Designing a minibinder against a DUF6950 domain-containing protein

Our target is a DUF6950 domain-containing protein, with this sequence: MRHRDWTTRLNDVIKAAQGRPFSWGEFDCCLFAADCSNAVCGVDPAEQYRGSYKTEAGAKRALKRRHGSLEAAWDACFARVAVPFIQRGDVVMYEAPAGRSMAVFWAGDYWATTDDGVARVVCEPLSAWRVE

We start from this minibinder: QNFTEEELEPLFADVDAKYPNPSPEIEKLIDEAFNFSDLTLLYGDPAKSRAEKLAEVEAHLDEKIAEAKNAEVRAAWEGMRESYRKFAAEFQ

Predicted structure:
């Protein structure tokens, strides 16, 4: 169930994230999406991952070992939603140039980590989850 | 000279096979060992030889064994060191 003030919490997380440097295991595309989820409803899909890896190779191994895939990690926490029914506060998976990545739908845009920090991205969601 | 992800796969697989359902505490020790290995063997200083890098990883494991707070933690580190020694023997 979403927090009563989830819109304020999510906005604050996205604003704060725009100043954070990318760091595997501390702040990356999956951890940003998990921070947004936690702000919206208090559920952190990345709880067991935070600080457990320090490299891209380490992130891949951690996902395979714990849940099998990025999708499986999000399935363990939330129900899937069909792309036409994505609502603000929901999280999506999309294909980024560097591989599968996560974004949050907010204020009419998808937000994700990029080379220039957290920013709006143009994406075609492959999968989506109702964050609640 | 750094290793590749493919070259390290057998090492990580050997450790995973020894600890298929680790407790949260043992899982954290495995994470620490694999992170040190990534930063030394995979993404480390390319001017260092592979033998030098493997020696650094073993020295790290030796330190963790010496620091172990109890027998279970010590056995976990010793089991991982066995996997790393087996792996290192293939690159001599």
């Amino acid at each position: 169930m979403r927090h009563r003030d989830w819109t304020t919490r999510l906005n604050d997380v996205i604003k704060a994230a725009q100043g954070r440097p990318f760091s595997w295991g501390e702040f990356d595309c999956c951890l940003f999406a998990a921070d947004c989820s936690n702000a919206v409803c208090g559920v952190d899909p990345a709880e067991q991952y935070r600080g457990s890896y320090k490299t891209e190779a380490g992130a891949k191994r951690a996902l395979k070992r714990r849940h099998g895939s990025l999708e499986a990690a999000w399935d363990a926490c939330f129900a899937r939603v069909a792309v036409p029914f994505i609502q603000r506060g929901d999280v999506v998976m999309y294909e980024a140039p560097a591989g599968r990545s996560m974004a949050v739908f907010w204020a009419g845009d998808y937000w994700a980590t990029t080379d220039d920090g957290v920013a709006r991205v143009v994406c075609e969601p492959l999968s989506a989850w109702r964050v609640e | 000279q750094n290793f590749t992800e493919e070259e390290l796969e057998p090492l990580f697989a050997d450790v995973d096979a020894k600890y298929p359902n680790p407790s949260p505490e043992i899982e954290k020790l495995i994470d620490e060992a694999f992170n040190f290995s990534d930063l030394t063997l995979l993404y480390g200083d390319p001017a260092k030889s592979r033998a030098e890098k493997l020696a650094e990883v073993e020295a790290h494991l030796d330190e963790k064994i010496a620091e172990a707070k109890n027998a279970e933690v010590r056995a976990a580190w010793e089991g991982m060191r066995e996997s790393y020694r087996k792996f290192a023997a293939e690159f001599q």

All the structures and effects that follow are computed rather than measured, and real binding may differ.

Our first design puts F12M/E27D/N35L/L42G into the starting binder, which is our template until something beats it. The result is a far poorer predicted binder. In the template, F12 rests on target R61, E27 forms salt bridges with target R65 and R66, and N35 hydrogen bonds to the target backbone at S52 and K54. Leucine's side chain cannot make those hydrogen bonds, but the variant has no reliable placement, so that is only one possible cause.

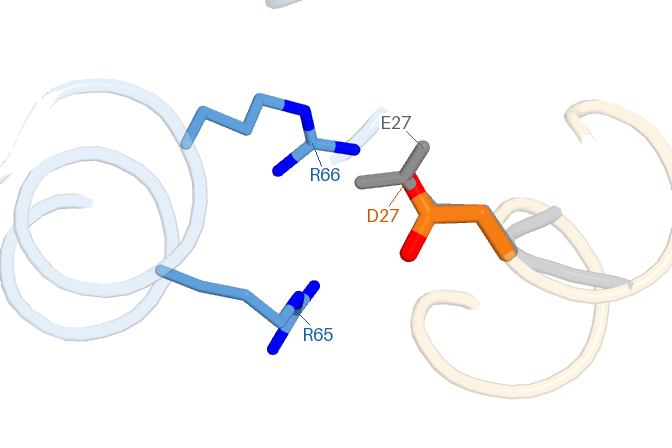
E27D beside target R65 and R66, with the variant overlaid on the template's pose, the old side chain gray, the new one orange and the target's residues blue. In every panel, a dashed line is a polar contact in that particular model; a bond that most other predictions lack is treated as absent in the text.

Next we try F12D/D16R/E27K/L42E, which is predicted to diminish binding sharply. The binding arrangement is too uncertain to read. Binder D16 and E27 both lie near target R65, so making them positive plausibly turns attraction into repulsion. The ring that lies against target R61 is also gone.

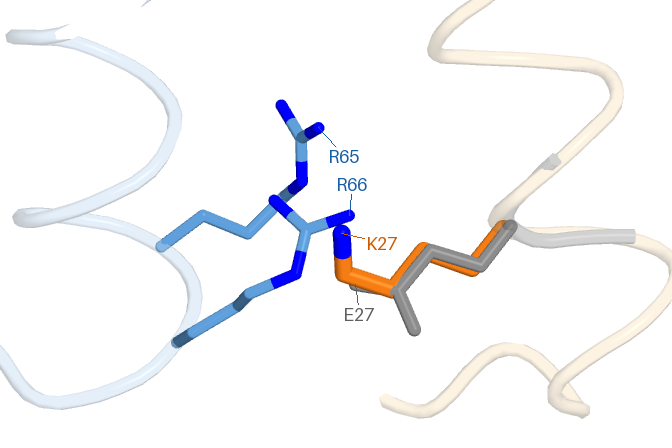
E27K near target R65 and R66, with the variant overlaid on the template's pose.

With E27D/F34M/L39F/L42I, predicted binding is about unchanged. The binder's shorter D27 still pairs with target R65 and R66, M34 settles against target R61, and F39 reaches target K54 as well as T55. Binder I42 only grazes target A57, as leucine does. The added contacts bring no net gain, and we keep the template.

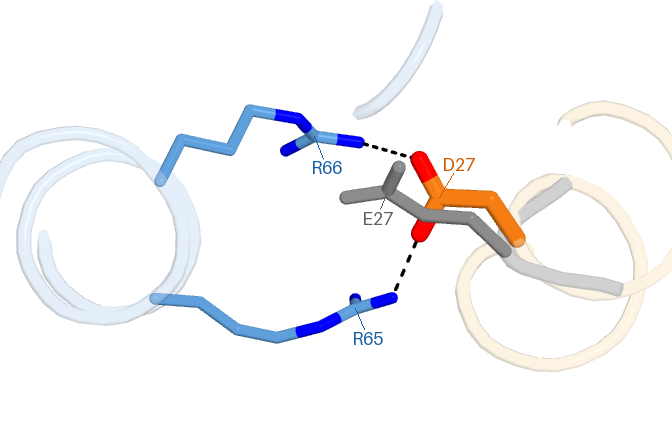
E27D with target R65 and R66.

The F12L/N35Q/L39E/Y43W design underperforms badly in silico. It finds no convincing position on the target. In the template, these four positions cover target S52 through T55, along with A57 and R61. Lengthening the amide at binder position 35 may spoil its backbone hydrogen bonds, though we cannot separate that from the other mutations.

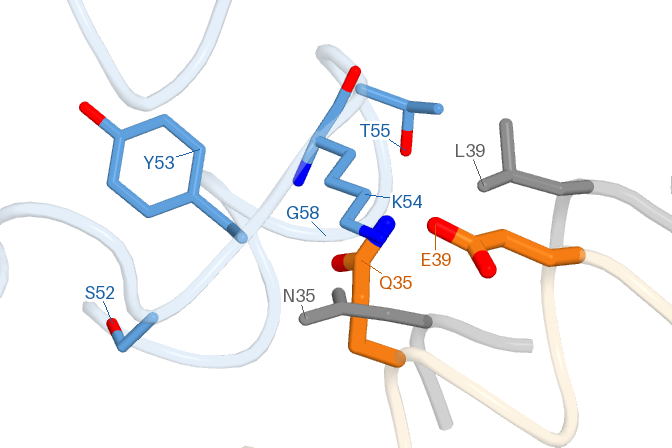
N35Q/L39E with target S52, Y53, K54, T55 and G58.

Now consider E5N/D16S/E27Q/F34Y, which is expected to hurt. Binder position 5 trades its salt bridge with target K60 for a hydrogen bond to target R61, and position 27 trades its salt bridges for a hydrogen bond to target R65. Binder D31 also lets go of R65. Although the new Y34 leans on target R61, removing three acids probably weakens the attraction to this positive surface.

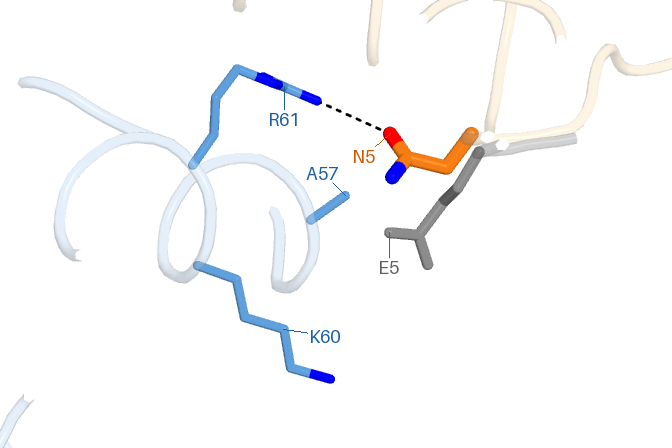
E5N with target A57, K60 and R61.

F12Y/D16E gives a better predicted binder. The binder's Y12 lies against target R61 just as phenylalanine does, and E16, like the aspartate before it, only brushes target R65. The contacts do not explain the gain. Both mutations go into the template.

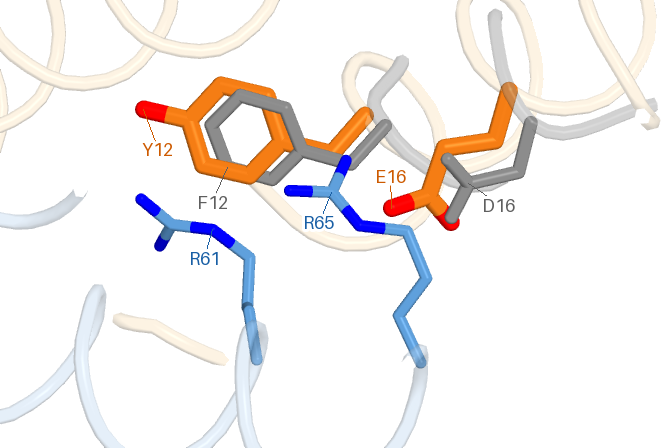
F12Y/D16E with target R61 and R65.

To that template we add D31S/L39F, and the pair is expected to hurt a great deal. Binder D31 bridges to target R65 and R66, whereas serine merely skims target S52. Binder N35 also loses its hold on target S52 and Y53. F39 touches target K54 and T55 as it does in the earlier, neutral design, so the lost acid is the likelier cause.

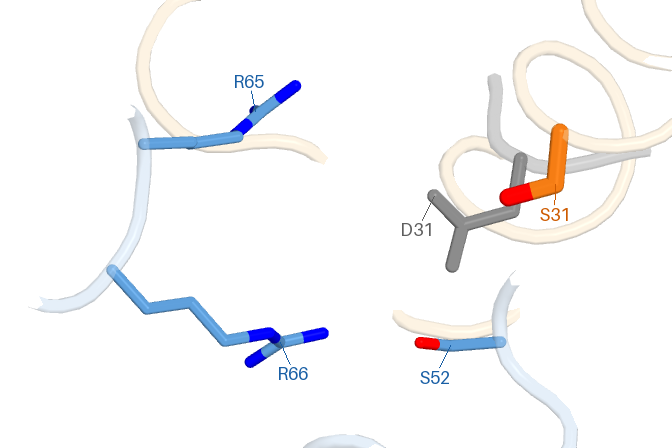
D31S with target S52, R65 and R66.

Y12F/D14E/E16Y/D38E outperforms the template in silico. Binder Y16 now lies against target R65, while F12 stays on target R61 and E14 makes no lasting contact. The longer E38 keeps the hydrogen bond to target T55 and the salt bridge with R61, though it no longer nestles against T55.

Around these mutations, the network shifts. Binder D31 switches from target R65 to R61, N35 exchanges its hydrogen bond to the target's K54 backbone for one to R61, and binder E9 pairs with target K64. Gathering more partners around R61 may be what helps, but no single mutation can take the credit. We carry all four forward.

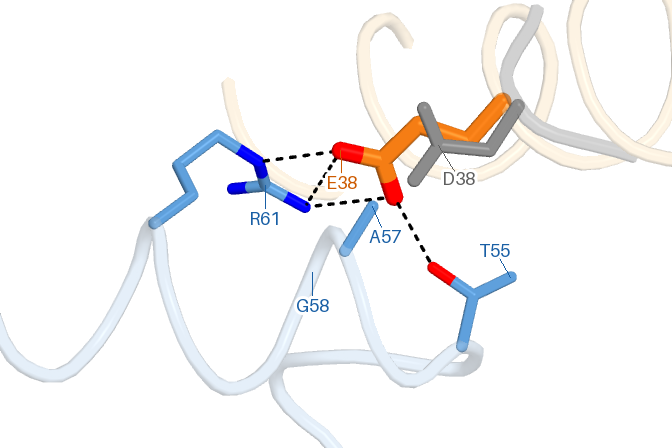
D38E with target T55, A57, G58 and R61.

N35D/Y43E is predicted to diminish binding greatly. The binder adopts a different pose, in which D35 pairs with target R61 but abandons target S52, Y53 and K54. Binder Y43 covers target T55 and A57 and hydrogen bonds to the A57 backbone, while glutamate finds no stable partner. Extra negative charge apparently cannot replace these close fits.

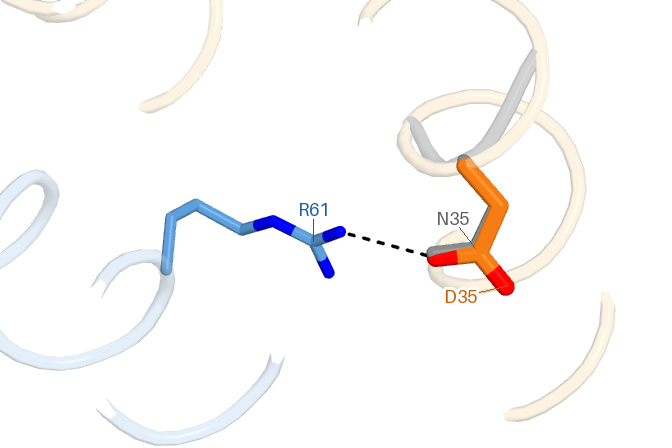
N35D beside target R61, with the old binder overlaid on the new pose.

When we make D31Q/F34W, we get a much poorer predicted binder. Tryptophan rests on target R61, as phenylalanine does. Neutral Q31, however, gives up the salt bridges to target R61 and R66, and binder N35 loses its hydrogen bond to R61. Together with the serine variant, this suggests that position 31 needs its charge, although neither mutation is tested alone.

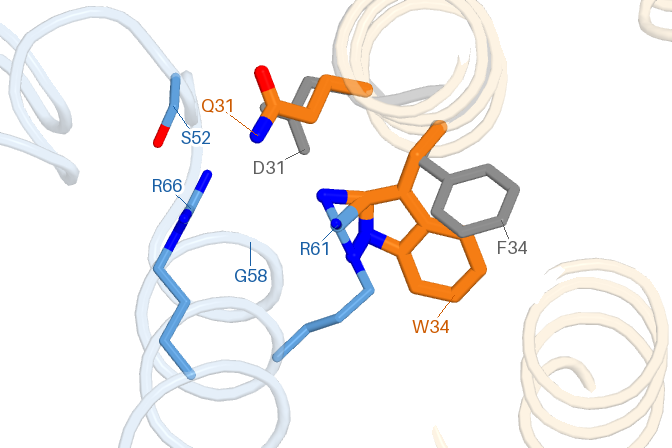
D31Q/F34W with target S52, G58, R61 and R66.

E5L/E38F underperforms by a wide margin in silico. We have no trustworthy pose, but we know what is removed: binder E5 pairs with target K60, and E38 engages target T55 and R61. Hydrophobic side chains can supply neither the salt bridges nor the hydrogen bond, which probably accounts for the drop.

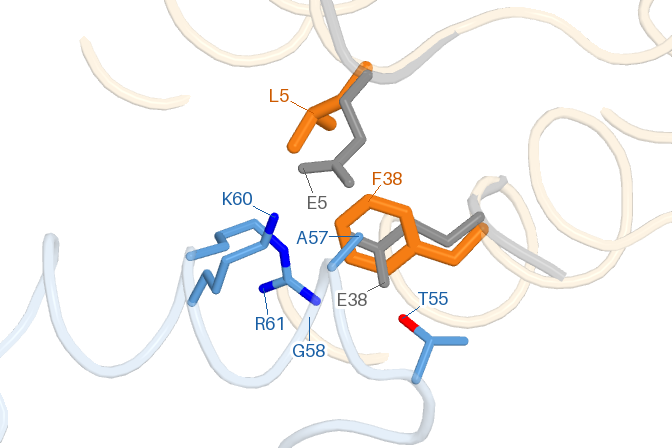
E5L/E38F near target T55, A57, G58, K60 and R61, with the variant overlaid on the template's pose.

The next design, F12Y/P20W/P22N/E38D, is a far poorer predicted binder. Its placement is uncertain. Binder Y12 and D38 both appear in an earlier template, which turns our attention to the loop prolines. They make little or no target contact, but proline stiffens a backbone, so they may hold the binder's first two helices in position. Shortening E38 could contribute too.

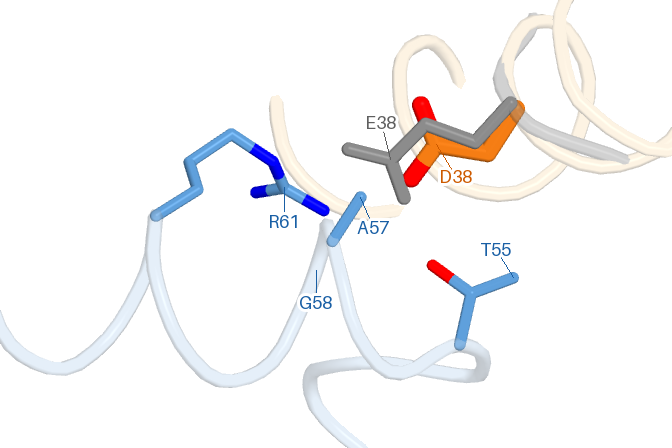
E38D near target T55, A57, G58 and R61, with the variant overlaid on the template's pose.

We expect E38D/L39Y to hurt. Binder D38 still engages target T55 and R61, and Y39 adds contact with target K54. Yet binder D31 and N35 both release R61, with N35 returning to the target's K54 backbone. This partly reverses the shift that accompanies D38E, suggesting that the longer acid supports the network around R61.

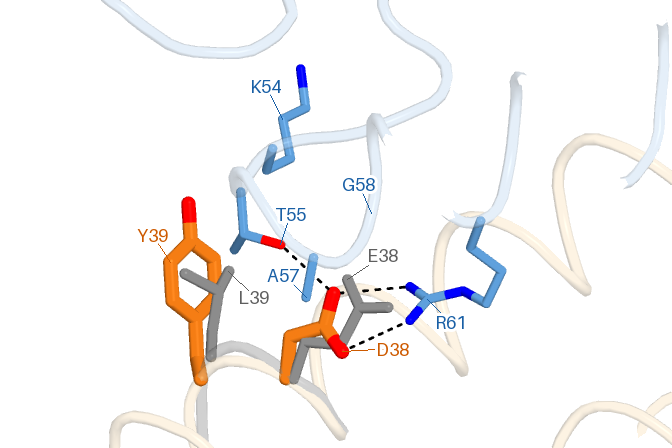
E38D/L39Y with target K54, T55, A57, G58 and R61.

E27D/N35P is predicted to diminish binding severely. No dependable pose emerges. Since E27D is tolerated in an earlier design, proline is the stronger suspect. It removes the amide that bonds to target S52 and R61, and it is likely to distort the binder's second helix.

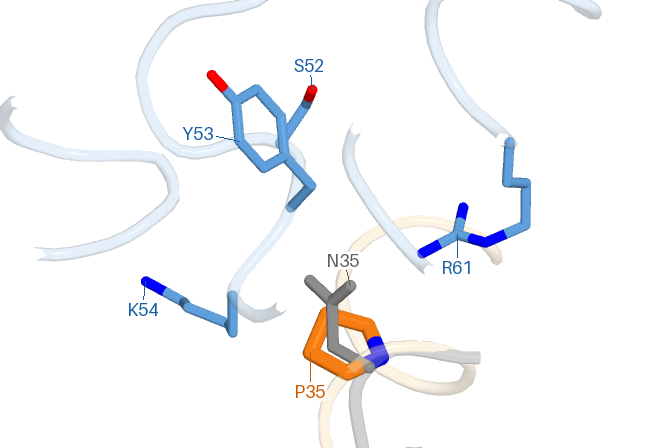
N35P near target S52, Y53, K54 and R61, with the variant overlaid on the template's pose.

With L39H/Y43W, the design falls far short in silico. It cannot be placed with confidence. In the template, L39 and Y43 both press against target T55, and Y43 bonds to the target's A57 backbone. Histidine is more polar than leucine, while tryptophan is bulkier than tyrosine and lacks its hydroxyl, so either could upset that fit.

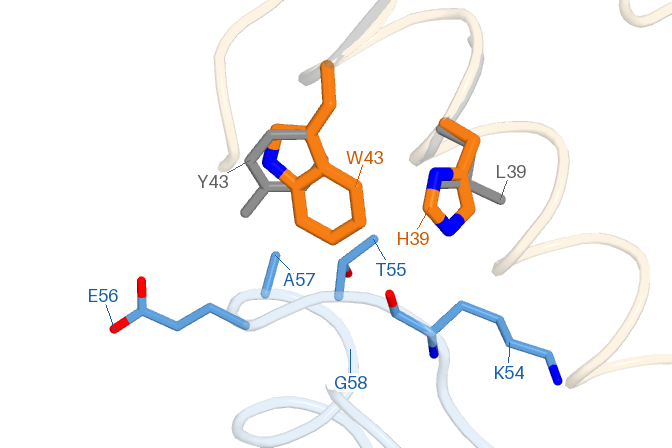
L39H/Y43W near target K54, T55, E56, A57 and G58, with the variant overlaid on the template's pose.

S37I/D62E is predicted to boost binding. These positions, in the binder's second and third helices, have no steady contact with the target before or after. At the interface, binder Y16 gains a hydrogen bond to target R61. The mutations may act indirectly by adjusting how the helices sit together, though the contacts cannot establish that. Both join the template.

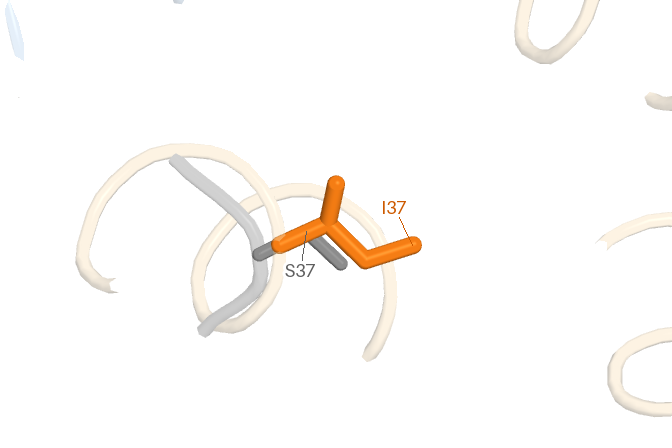
S37I, with no target residue close enough to be drawn.

Y16D/E38D yields a much poorer predicted binder. Binder Y16 lies across target R61 and R65 and hydrogen bonds to R61, whereas aspartate offers only a salt bridge to R65. D38 retains the partners of E38, but other links break: binder E9 to target K64, the binder's Y19 backbone to target R65, and binder D31 to target R61. The new salt bridge seems a poor trade for that network.

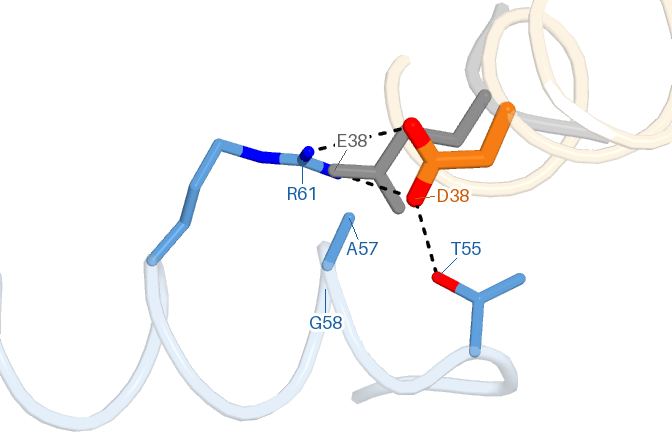
E38D with target T55, A57, G58 and R61.

E9D/E27Y is expected to hurt substantially. There is no reliable pose to inspect. In the template, E9 pairs with target K64 and E27 with target R66. Aspartate may be too short for the first pairing, and tyrosine has no charge for the second.

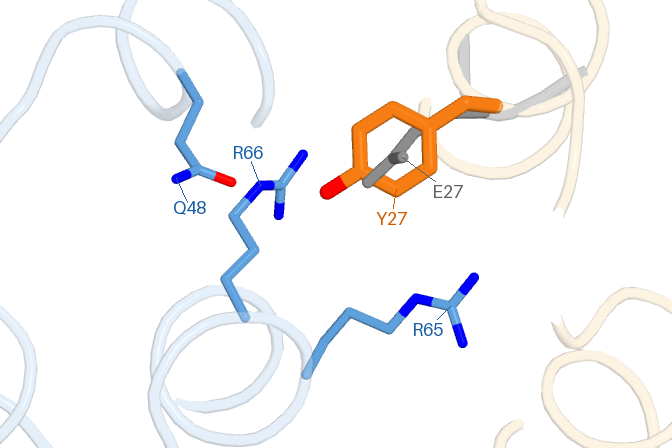
E27Y near target Q48, R65 and R66, with the variant overlaid on the template's pose.

Our best design overall is therefore the one that adds S37I/D62E. It carries D14E/D16Y/S37I/D38E/D62E relative to the start, and is a far better predicted binder, with a confidently modelled interface.

Here is its sequence: QNFTEEELEPLFAEVYAKYPNPSPEIEKLIDEAFNFIELTLLYGDPAKSRAEKLAEVEAHLEEKIAEAKNAEVRAAWEGMRESYRKFAAEFQ

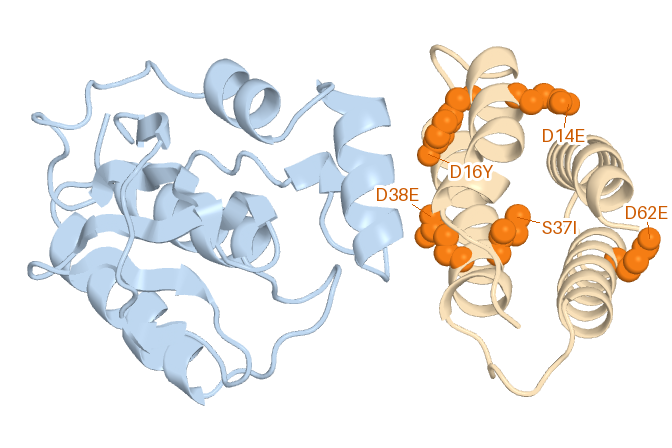
The whole final complex, with the target pale blue, the binder pale orange and the side chains that differ from the start as orange spheres.

So what does this target want? The predictions favor acids facing its lysines and arginines: binder E5 for target K60, E9 for K64, E27 for R66, D31 for R61 and R66, and E38 for R61. Aspartate seems tolerable at position 27, while every design that returns position 38 to aspartate fares worse, always alongside other mutations.

They also favor surrounding target R61, with the binder's F12, Y16 and F34 rings against it and hydrogen bonds from Y16 and N35. The target loop from S52 to T55 and nearby A57 suit a largely uncharged set of partners: a short amide at binder position 35, a hydrophobic side chain at 39 and tyrosine at 43. Away from the interface, the binder's I37 and E62 are favored as a pair.

Because the mutations always come in groups, the cautions are inferences. The predictions argue against neutralizing or reversing the interface acids, replacing binder N35 or Y43, removing the loop prolines, or putting proline in the second helix. Even on this positive surface, they disfavor giving up a well-fitted ring or amide for another negative charge.